# Side-chain substitutions in a minibinder against a YhcU family protein

The target was a YhcU family protein from Bacillaceae, or possibly one domain of it. Its site was formed mostly by helices, with adjoining loops, and presented a broad surface of leucine, isoleucine and phenylalanine side chains interspersed with polar and charged groups.

Target sequence: MKVLIASTMEQEEKITELIRQLKEEIFPRFFEMEELERMCEYGVLHLTESHFELFSTLRDAFQLIASLQTIISILETEEPASLPPHYQEMFERNTMILQEFDVSFPFFLSHFTNKKSHVSYLAYATPANTFLI

The starting binder had 66 residues, arranged as two helices joined by a loop.

Starting sequence: MSREEKIELLEEYKEMYEELRKQKIKLMEEGPGADGYYERLMKIMRKMIRNLIIQIALYEAIANHN

The two are predicted to dock like this:
């Protein structure tokens, strides 16, 4: 990305090392081999013009951004023990939207709980809200 | 890379995202009559999508670094 390259050499080095760490150390811990192969081929970390051909309209691009921003908003919420129960449903719905664009989302919500290494959030709740951009 | 360094990198990606968002808004204010509008808007949107995917990967890496 030109914006990334033009920022600083230090930022480029940090981004390169992070991409290597994600590909080699983190993603293999959580994905089935088939999913990992698809990620590498069309890759979260190796996005190419051909990968983005699936975003053939601006409507598709806006929908994908909205889904990604929704996921990020959920991840920015405080401690997972206090997460509203409908966030699990919203997370799953938006990861399914990513799948429709062949963006294989490699994480469960429980992967983002940095203080509970073995706790899964399976709480059910009445769906209350859906938010979009 | 340390957990703290990952957090710093995540903040840098958030700043880059905001700059892309401002570029998108500026182009949209010029309107569809601007030269190459749809191609230029799509390029900005692709960069935004890549950035958000990296942010999500960083959130996971930070949460599970130990």

Binder helix 2 lay along the nonpolar surface, from target L58 at one end to target F112 at the other. Helix 1 added packing, salt bridges to target K14 and E76, and a hydrogen bond to target Q69. A script chose the substitutions, and each design was built from and compared with the running best, initially the starting binder. All structures and changes in binding described here were predicted computationally, and none was observed in an experiment.

## A34→V and Y59→K

Binder A34, a loop residue with no persistent target contact, became valine, and Y59 in helix 2 became lysine. The tyrosine had rested against target L75, E76 and F112 and hydrogen-bonded to E76. The design ranked lower than the starting binder and could not be placed reliably on the target. Lysine could in principle pair with E76, but it probably replaced the ring's packing surface poorly. An effect of the loop substitution could not be excluded.

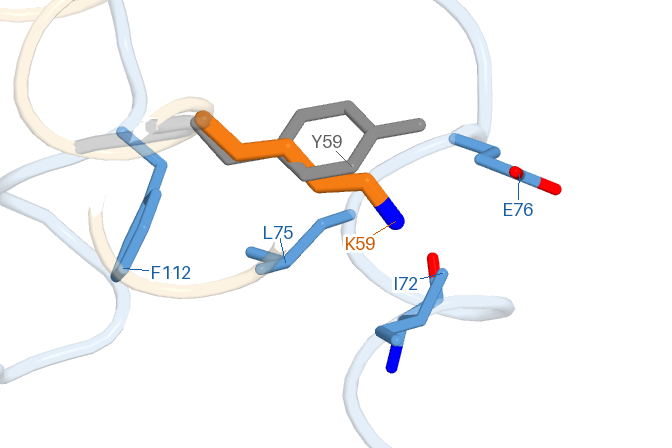
Y59→K overlaid on the earlier pose, with the old side chain in gray, the new one in orange, and target I72, L75, E76 and F112 in blue. Throughout, dashed lines are the polar contacts of just the one model drawn; the text follows the consensus of the predictions, so the two can differ.

## L9→R and Y59→R

Arginine replaced both binder L9, which lay in helix 1 against target K14 and L18, and binder Y59, the partner of target L75, E76 and F112. Predicted affinity fell, and no dependable binding geometry emerged. Both substitutions put a charge where a largely nonpolar side chain had packed, and R9 may also have been repelled by target K14.

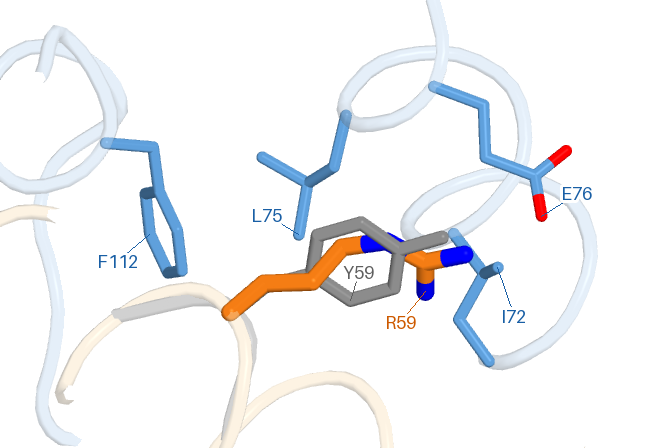
Y59→R superimposed on the earlier pose, beside target I72, L75, E76 and F112.

## K6→R and Y13→R

Both substitutions lay in binder helix 1, where K6 had only grazed target Q21 and I26, and Y13 had contacted target I15. This design was a poorer predicted binder, and its contacts were unresolved. Since K6→R conserved the charge, the likelier cause was the new arginine beside nonpolar target I15, although the two were not tested apart.

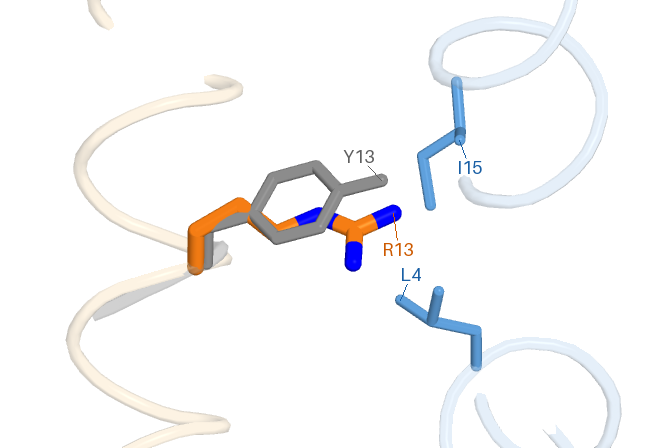
Y13→R laid onto the earlier pose, with target L4 and I15.

## R50→H and Y59→R

Binder R50, which leaned on target L47 from the middle of helix 2, became histidine. Arginine again replaced binder Y59 next to target L75, E76 and F112. Predicted binding was reduced, with no well-defined complex. Loss of the tyrosine was a plausible cause shared with earlier designs, but the shorter histidine may also have failed to reach L47.

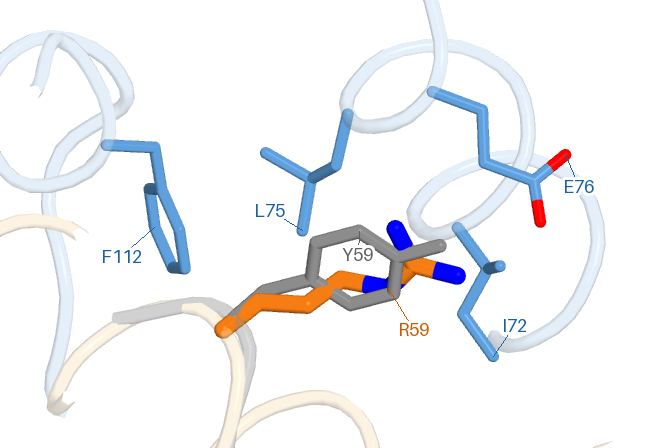
Y59→R in the frame of the earlier pose, near target I72, L75, E76 and F112.

## Y59→W and N64→V

Tryptophan was substituted for binder Y59 at its contact with target L75, E76 and F112. Valine replaced N64, which hydrogen-bonded to the backbone of target H111 from the end of helix 2. The pair was predicted to be deleterious, and the binder's placement was uncertain. A valine side chain cannot form hydrogen bonds, while tryptophan is bulkier than tyrosine and lacks its hydroxyl, so either polar contact could have been lost.

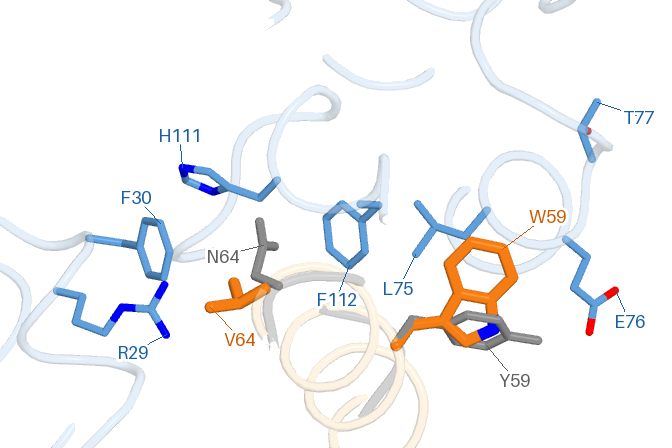
Y59→W and N64→V overlaid on the earlier pose, among target R29, F30, L75, E76, H111 and F112.

## N64→Q

Binder N64 alone was changed to glutamine, which kept the amide that had bonded to the target H111 backbone but extended it by one methylene. The design ranked lower and gave no trustworthy pose. Because the functional group was conserved, the result suggested that this position depended on the reach and geometry of asparagine.

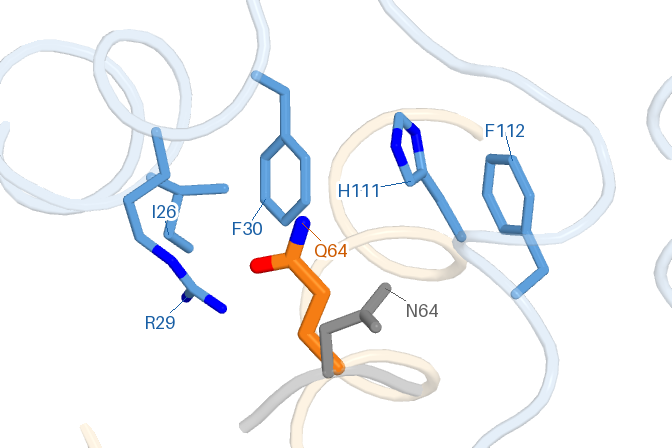
N64→Q placed on the earlier pose, with target I26, R29, F30, H111 and F112.

## M42→E and N64→R

Binder M42, early in helix 2, had nestled against target T57, L58 and A61. It became glutamate, while binder N64, the partner of the target H111 backbone, became arginine. Predicted affinity fell, and the new contacts could not be assigned. Burying a carboxylate against leucine and alanine would be expected to be costly, and arginine may have been too long to preserve the backbone hydrogen bond.

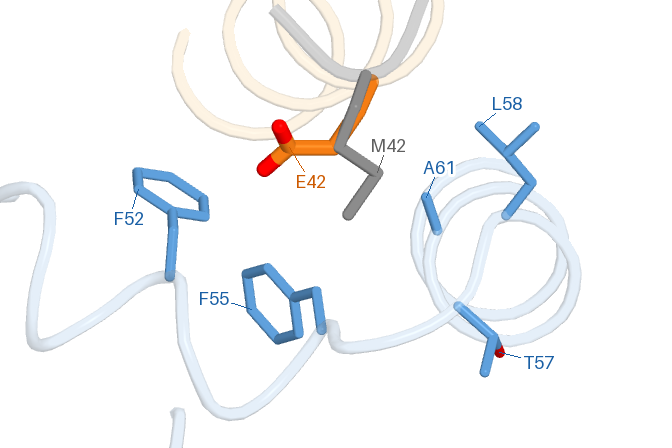
M42→E superimposed on the earlier pose, facing target F52, F55, T57, L58 and A61.

## I49→W and I62→S

In helix 2, tryptophan replaced binder I49, which sat among target F52, F55, A61, L64, I65 and L68. Serine replaced binder I62, which had no consistent partner on the target. The result was a poorer predicted binder without a settled orientation. The indole was probably too large for a pocket that isoleucine already filled, although serine could also have weakened the helix.

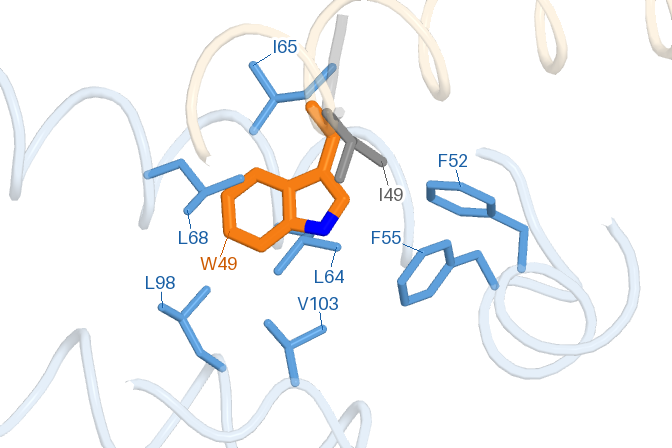
I49→W laid onto the earlier pose, among target F52, F55, L64, I65, L68, L98 and V103.

## R50→W and A63→Y

Aromatic residues were introduced at binder R50, which had touched target L47, and at binder A63, which had touched target F112. Predicted binding was reduced, and no reliable arrangement of the two chains was found. Either ring may have crowded the interface and kept helix 2 from seating.

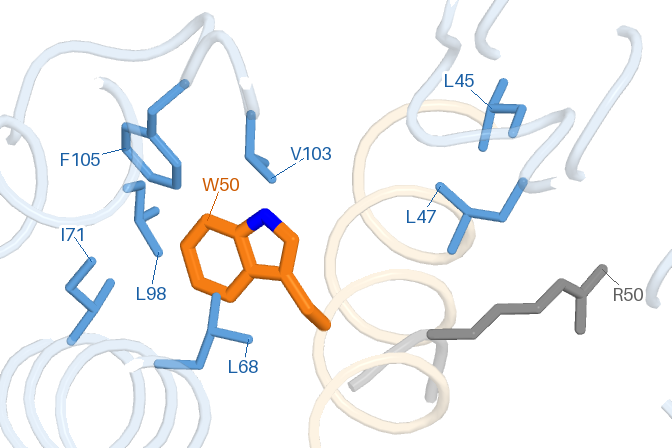
R50→W overlaid on the earlier pose, with target L45, L47, L68, I71, L98, V103 and F105.

## Y38→V

Binder Y38, near the start of helix 2 and in contact with target L58, was changed to valine. This substitution was predicted to be deleterious and left the binding mode undetermined. Valine is nonpolar but may have been too short to cover L58, and its β-branching is also less favorable in a helix.

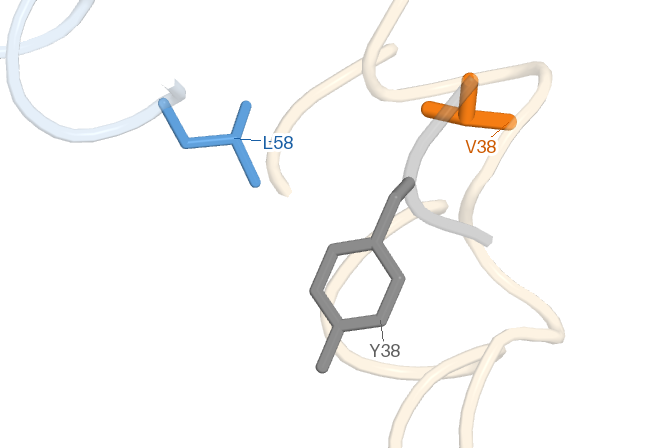
Y38→V on the earlier pose, next to target L58.

## L58→M

The binder's own L58, in helix 2, had rested on target L18 and was replaced by methionine. The design ranked lower, with no dependable model of the complex. The contacts did not explain why so conservative a change was unfavorable.

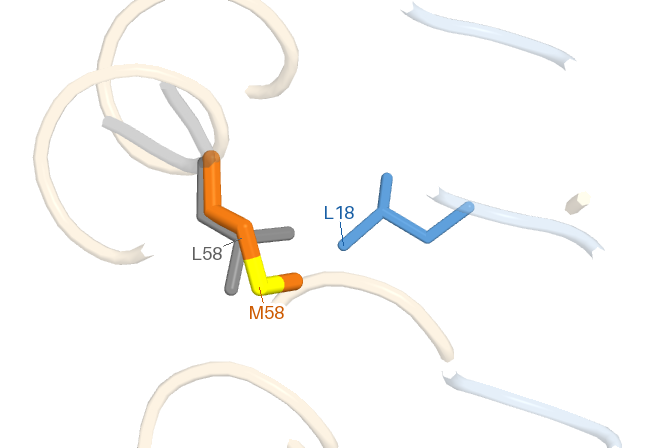
Binder L58→M superimposed on the earlier pose, beside target L18.

## K6→Y and Y59→K

Binder K6, in marginal contact with target Q21 and I26, became tyrosine, while lysine replaced binder Y59 against target L75, E76 and F112. Predicted binding was reduced, and the interface was poorly defined. Every design lacking Y59 had ranked lower whatever its second substitution, which implicated loss of this tyrosine without isolating it.

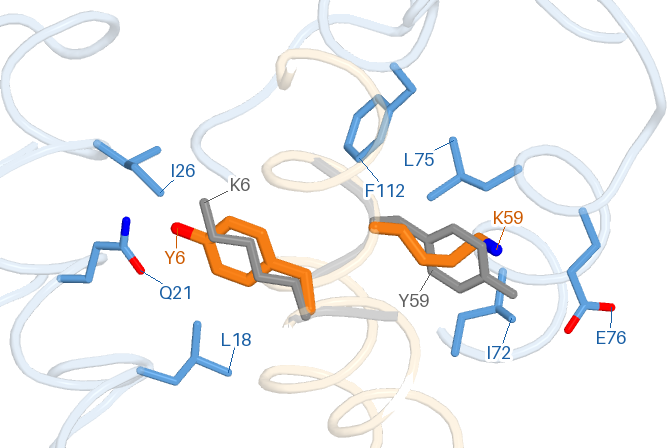
Y59→K and K6→Y overlaid on the earlier pose, with target L18, Q21, I26, I72, L75, E76 and F112.

## Y17→F

Binder Y17 in helix 1 had formed a hydrogen bond with target Q69. Phenylalanine kept the ring and removed only the hydroxyl. Predicted affinity fell, and the binder's position became uncertain. This pointed to the hydroxyl, and presumably its bond to Q69, as helping to locate helix 1.

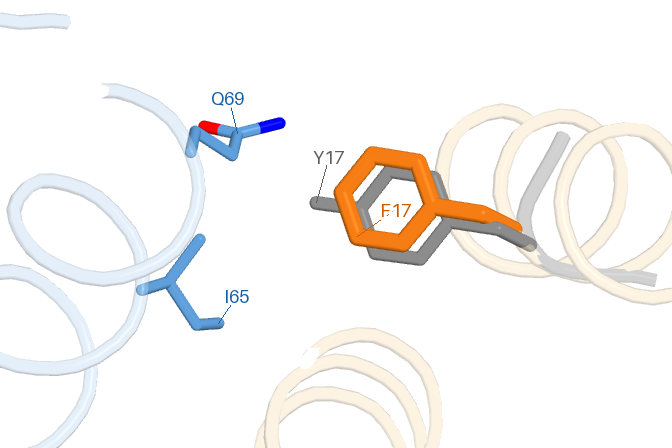
Y17→F laid onto the earlier pose, near target I65 and Q69.

## L52→V

Valine replaced binder L52, which lay against target I65, L68 and I72 midway along helix 2. The design was a poorer predicted binder, and its contacts could not be established. The shorter side chain probably left a gap in the nonpolar center of the interface.

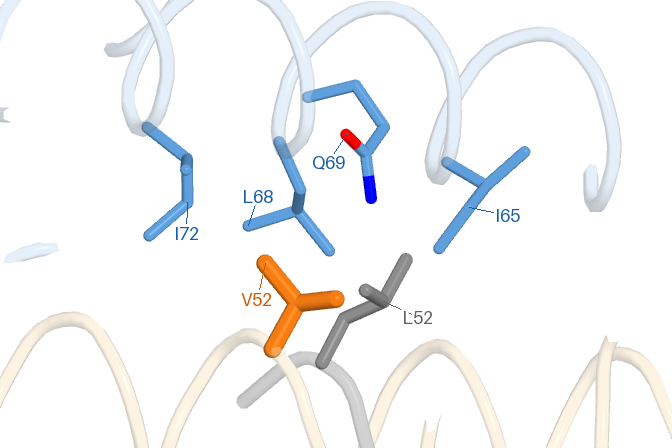
L52→V with target I65, L68, Q69 and I72.

## Y13→L and M16→T

Binder Y13 and M16, one turn apart in helix 1, had both contacted target I15 and became leucine and threonine, respectively. Predicted affinity rose sharply, and this design became the running best.

Binder L13 now rested on target Q11, and binder T16 on target A6. Elsewhere, binder M1 gained contacts with target E17 and L18, and binder R21 with target L132, while binder L9 lost target L18 and binder I56 lost target F112. These scattered changes suggested that the smaller side chains let helix 1 settle differently against the target. Neither substitution could be credited alone.

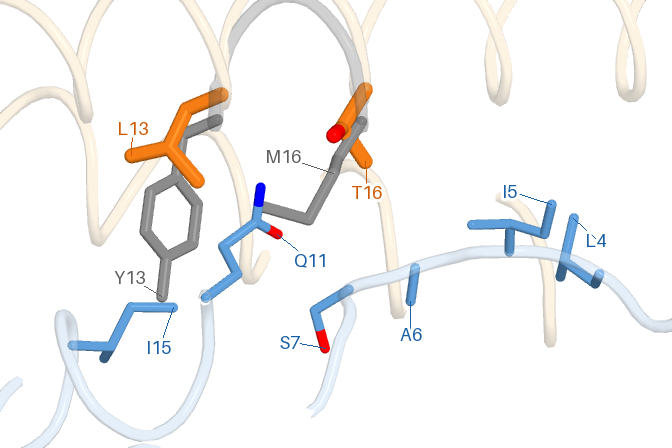
Y13→L and M16→T beside target L4, I5, A6, S7, Q11 and I15.

## E60→F

With L13 and T16 carried forward, phenylalanine replaced binder E60 late in helix 2. In the running best, the glutamate had touched target F27, F107, H111 and F112 and hydrogen-bonded to H111. Predicted binding improved, making this design the new running best.

The ring kept those neighbors and also reached target I26, F30 and F31. Binder I56 regained target F112 but lost F107, and binder I53 lost target F105. Filling this largely aromatic pocket with a nonpolar ring in place of a carboxylate apparently outweighed the loss of the hydrogen bond.

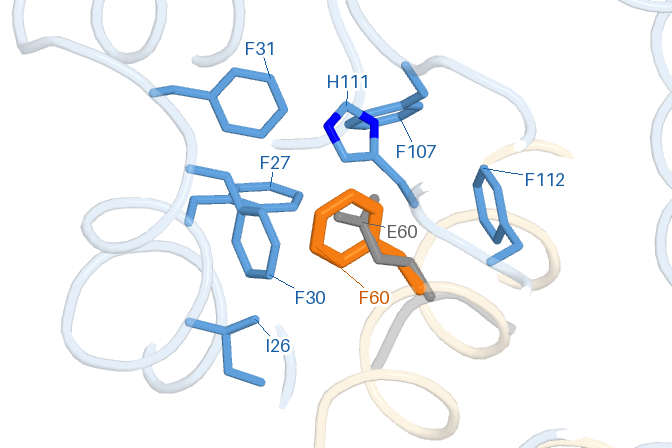
E60→F among target I26, F27, F30, F31, F107, H111 and F112.

## R50→K and F60→Y

Lysine replaced binder R50, and tyrosine replaced binder F60 in the aromatic pocket. In the running best, the arginine had formed a salt bridge with target E12, packed against target L47 and hydrogen-bonded to its backbone. The design ranked lower and was not retained.

Binder K50 only brushed target L47, T48 and E49, while binder Y60 kept most of the pocket contacts but lost target F30 and F31. Lysine probably could not reproduce the multiple bonds of a guanidinium group, and the added hydroxyl may have suited the nonpolar pocket poorly. Either could have accounted for the result.

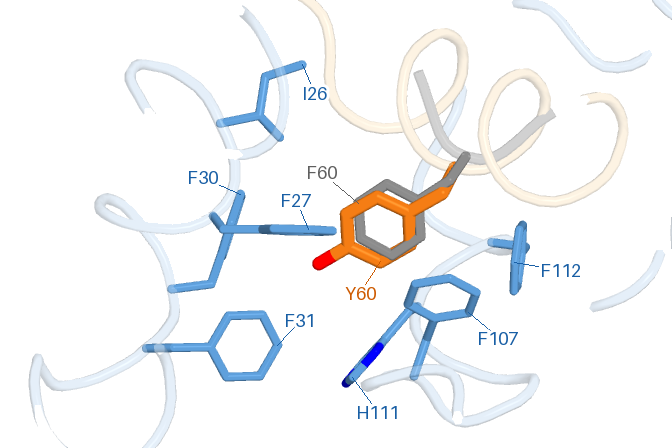
F60→Y with target I26, F27, F30, F31, F107, H111 and F112.

## I53→V and F60→L

Binder I53, which had contacted target V44, L47, F52 and L68 from helix 2, became valine, and binder F60 in the aromatic pocket became leucine. The pair was predicted to be deleterious, leaving the running best unchanged.

Valine no longer reached target V44, and leucine lost target I26, F30 and F31, although binder N64 gained a contact with I26. Both smaller side chains probably underfilled their sites, and their separate effects were unknown.

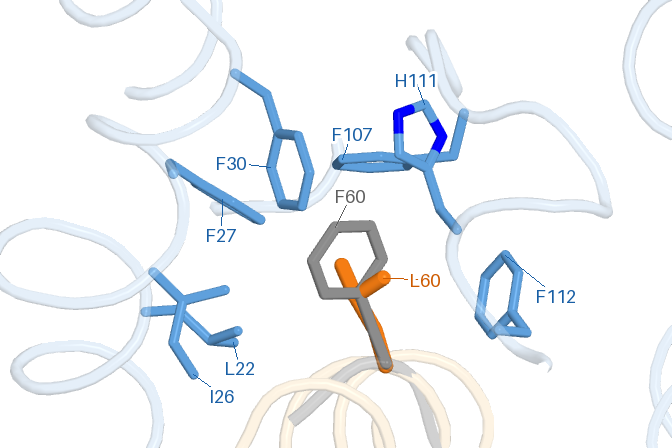
F60→L near target L22, I26, F27, F30, F107, H111 and F112.

## The final design and the target's preferences

The best design overall combined Y13→L, M16→T and E60→F. It ranked far higher than the starting binder, and its interface was predicted with confidence.

Final sequence: MSREEKIELLEELKETYEELRKQKIKLMEEGPGADGYYERLMKIMRKMIRNLIIQIALYFAIANHN

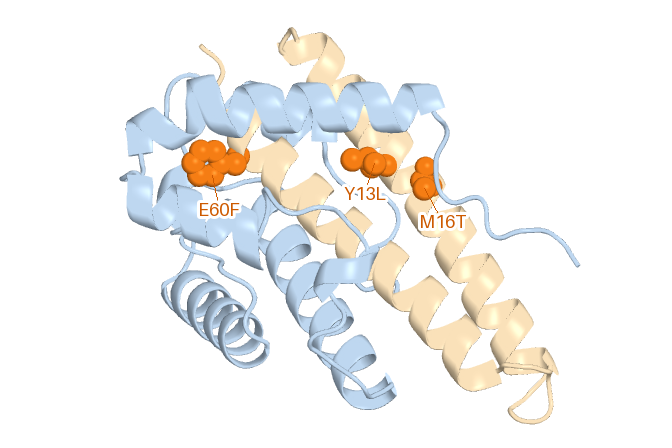
The whole final complex, with the target in pale blue, the binder in pale orange, and the side chains from Y13→L, M16→T and E60→F as orange spheres.

The predictions favored a closely fitted nonpolar face on binder helix 2. Binder Y38 and M42 covered target L58, while binder I49, L52 and I53 supplied medium-sized aliphatic side chains around target L68. At binder position 60, phenylalanine reached more of the aromatic pocket than glutamate, tyrosine or leucine did. On helix 1, the largest predicted gain came from the smaller, uncharged pair L13 and T16, facing target Q11 and A6.

Around this core, the predictions favored specific polar groups on the binder: the Y17 hydroxyl for target Q69 and the short N64 amide for the target H111 backbone. They also supported keeping binder Y59 against target L75, E76 and F112, and binder R50 between target E12 and L47, although that evidence came only from paired substitutions. They disfavored designs that put new charges at packing positions, added bulky rings at binder positions 49, 50 or 63, or shortened binder residues 38, 52 or 53 to valine.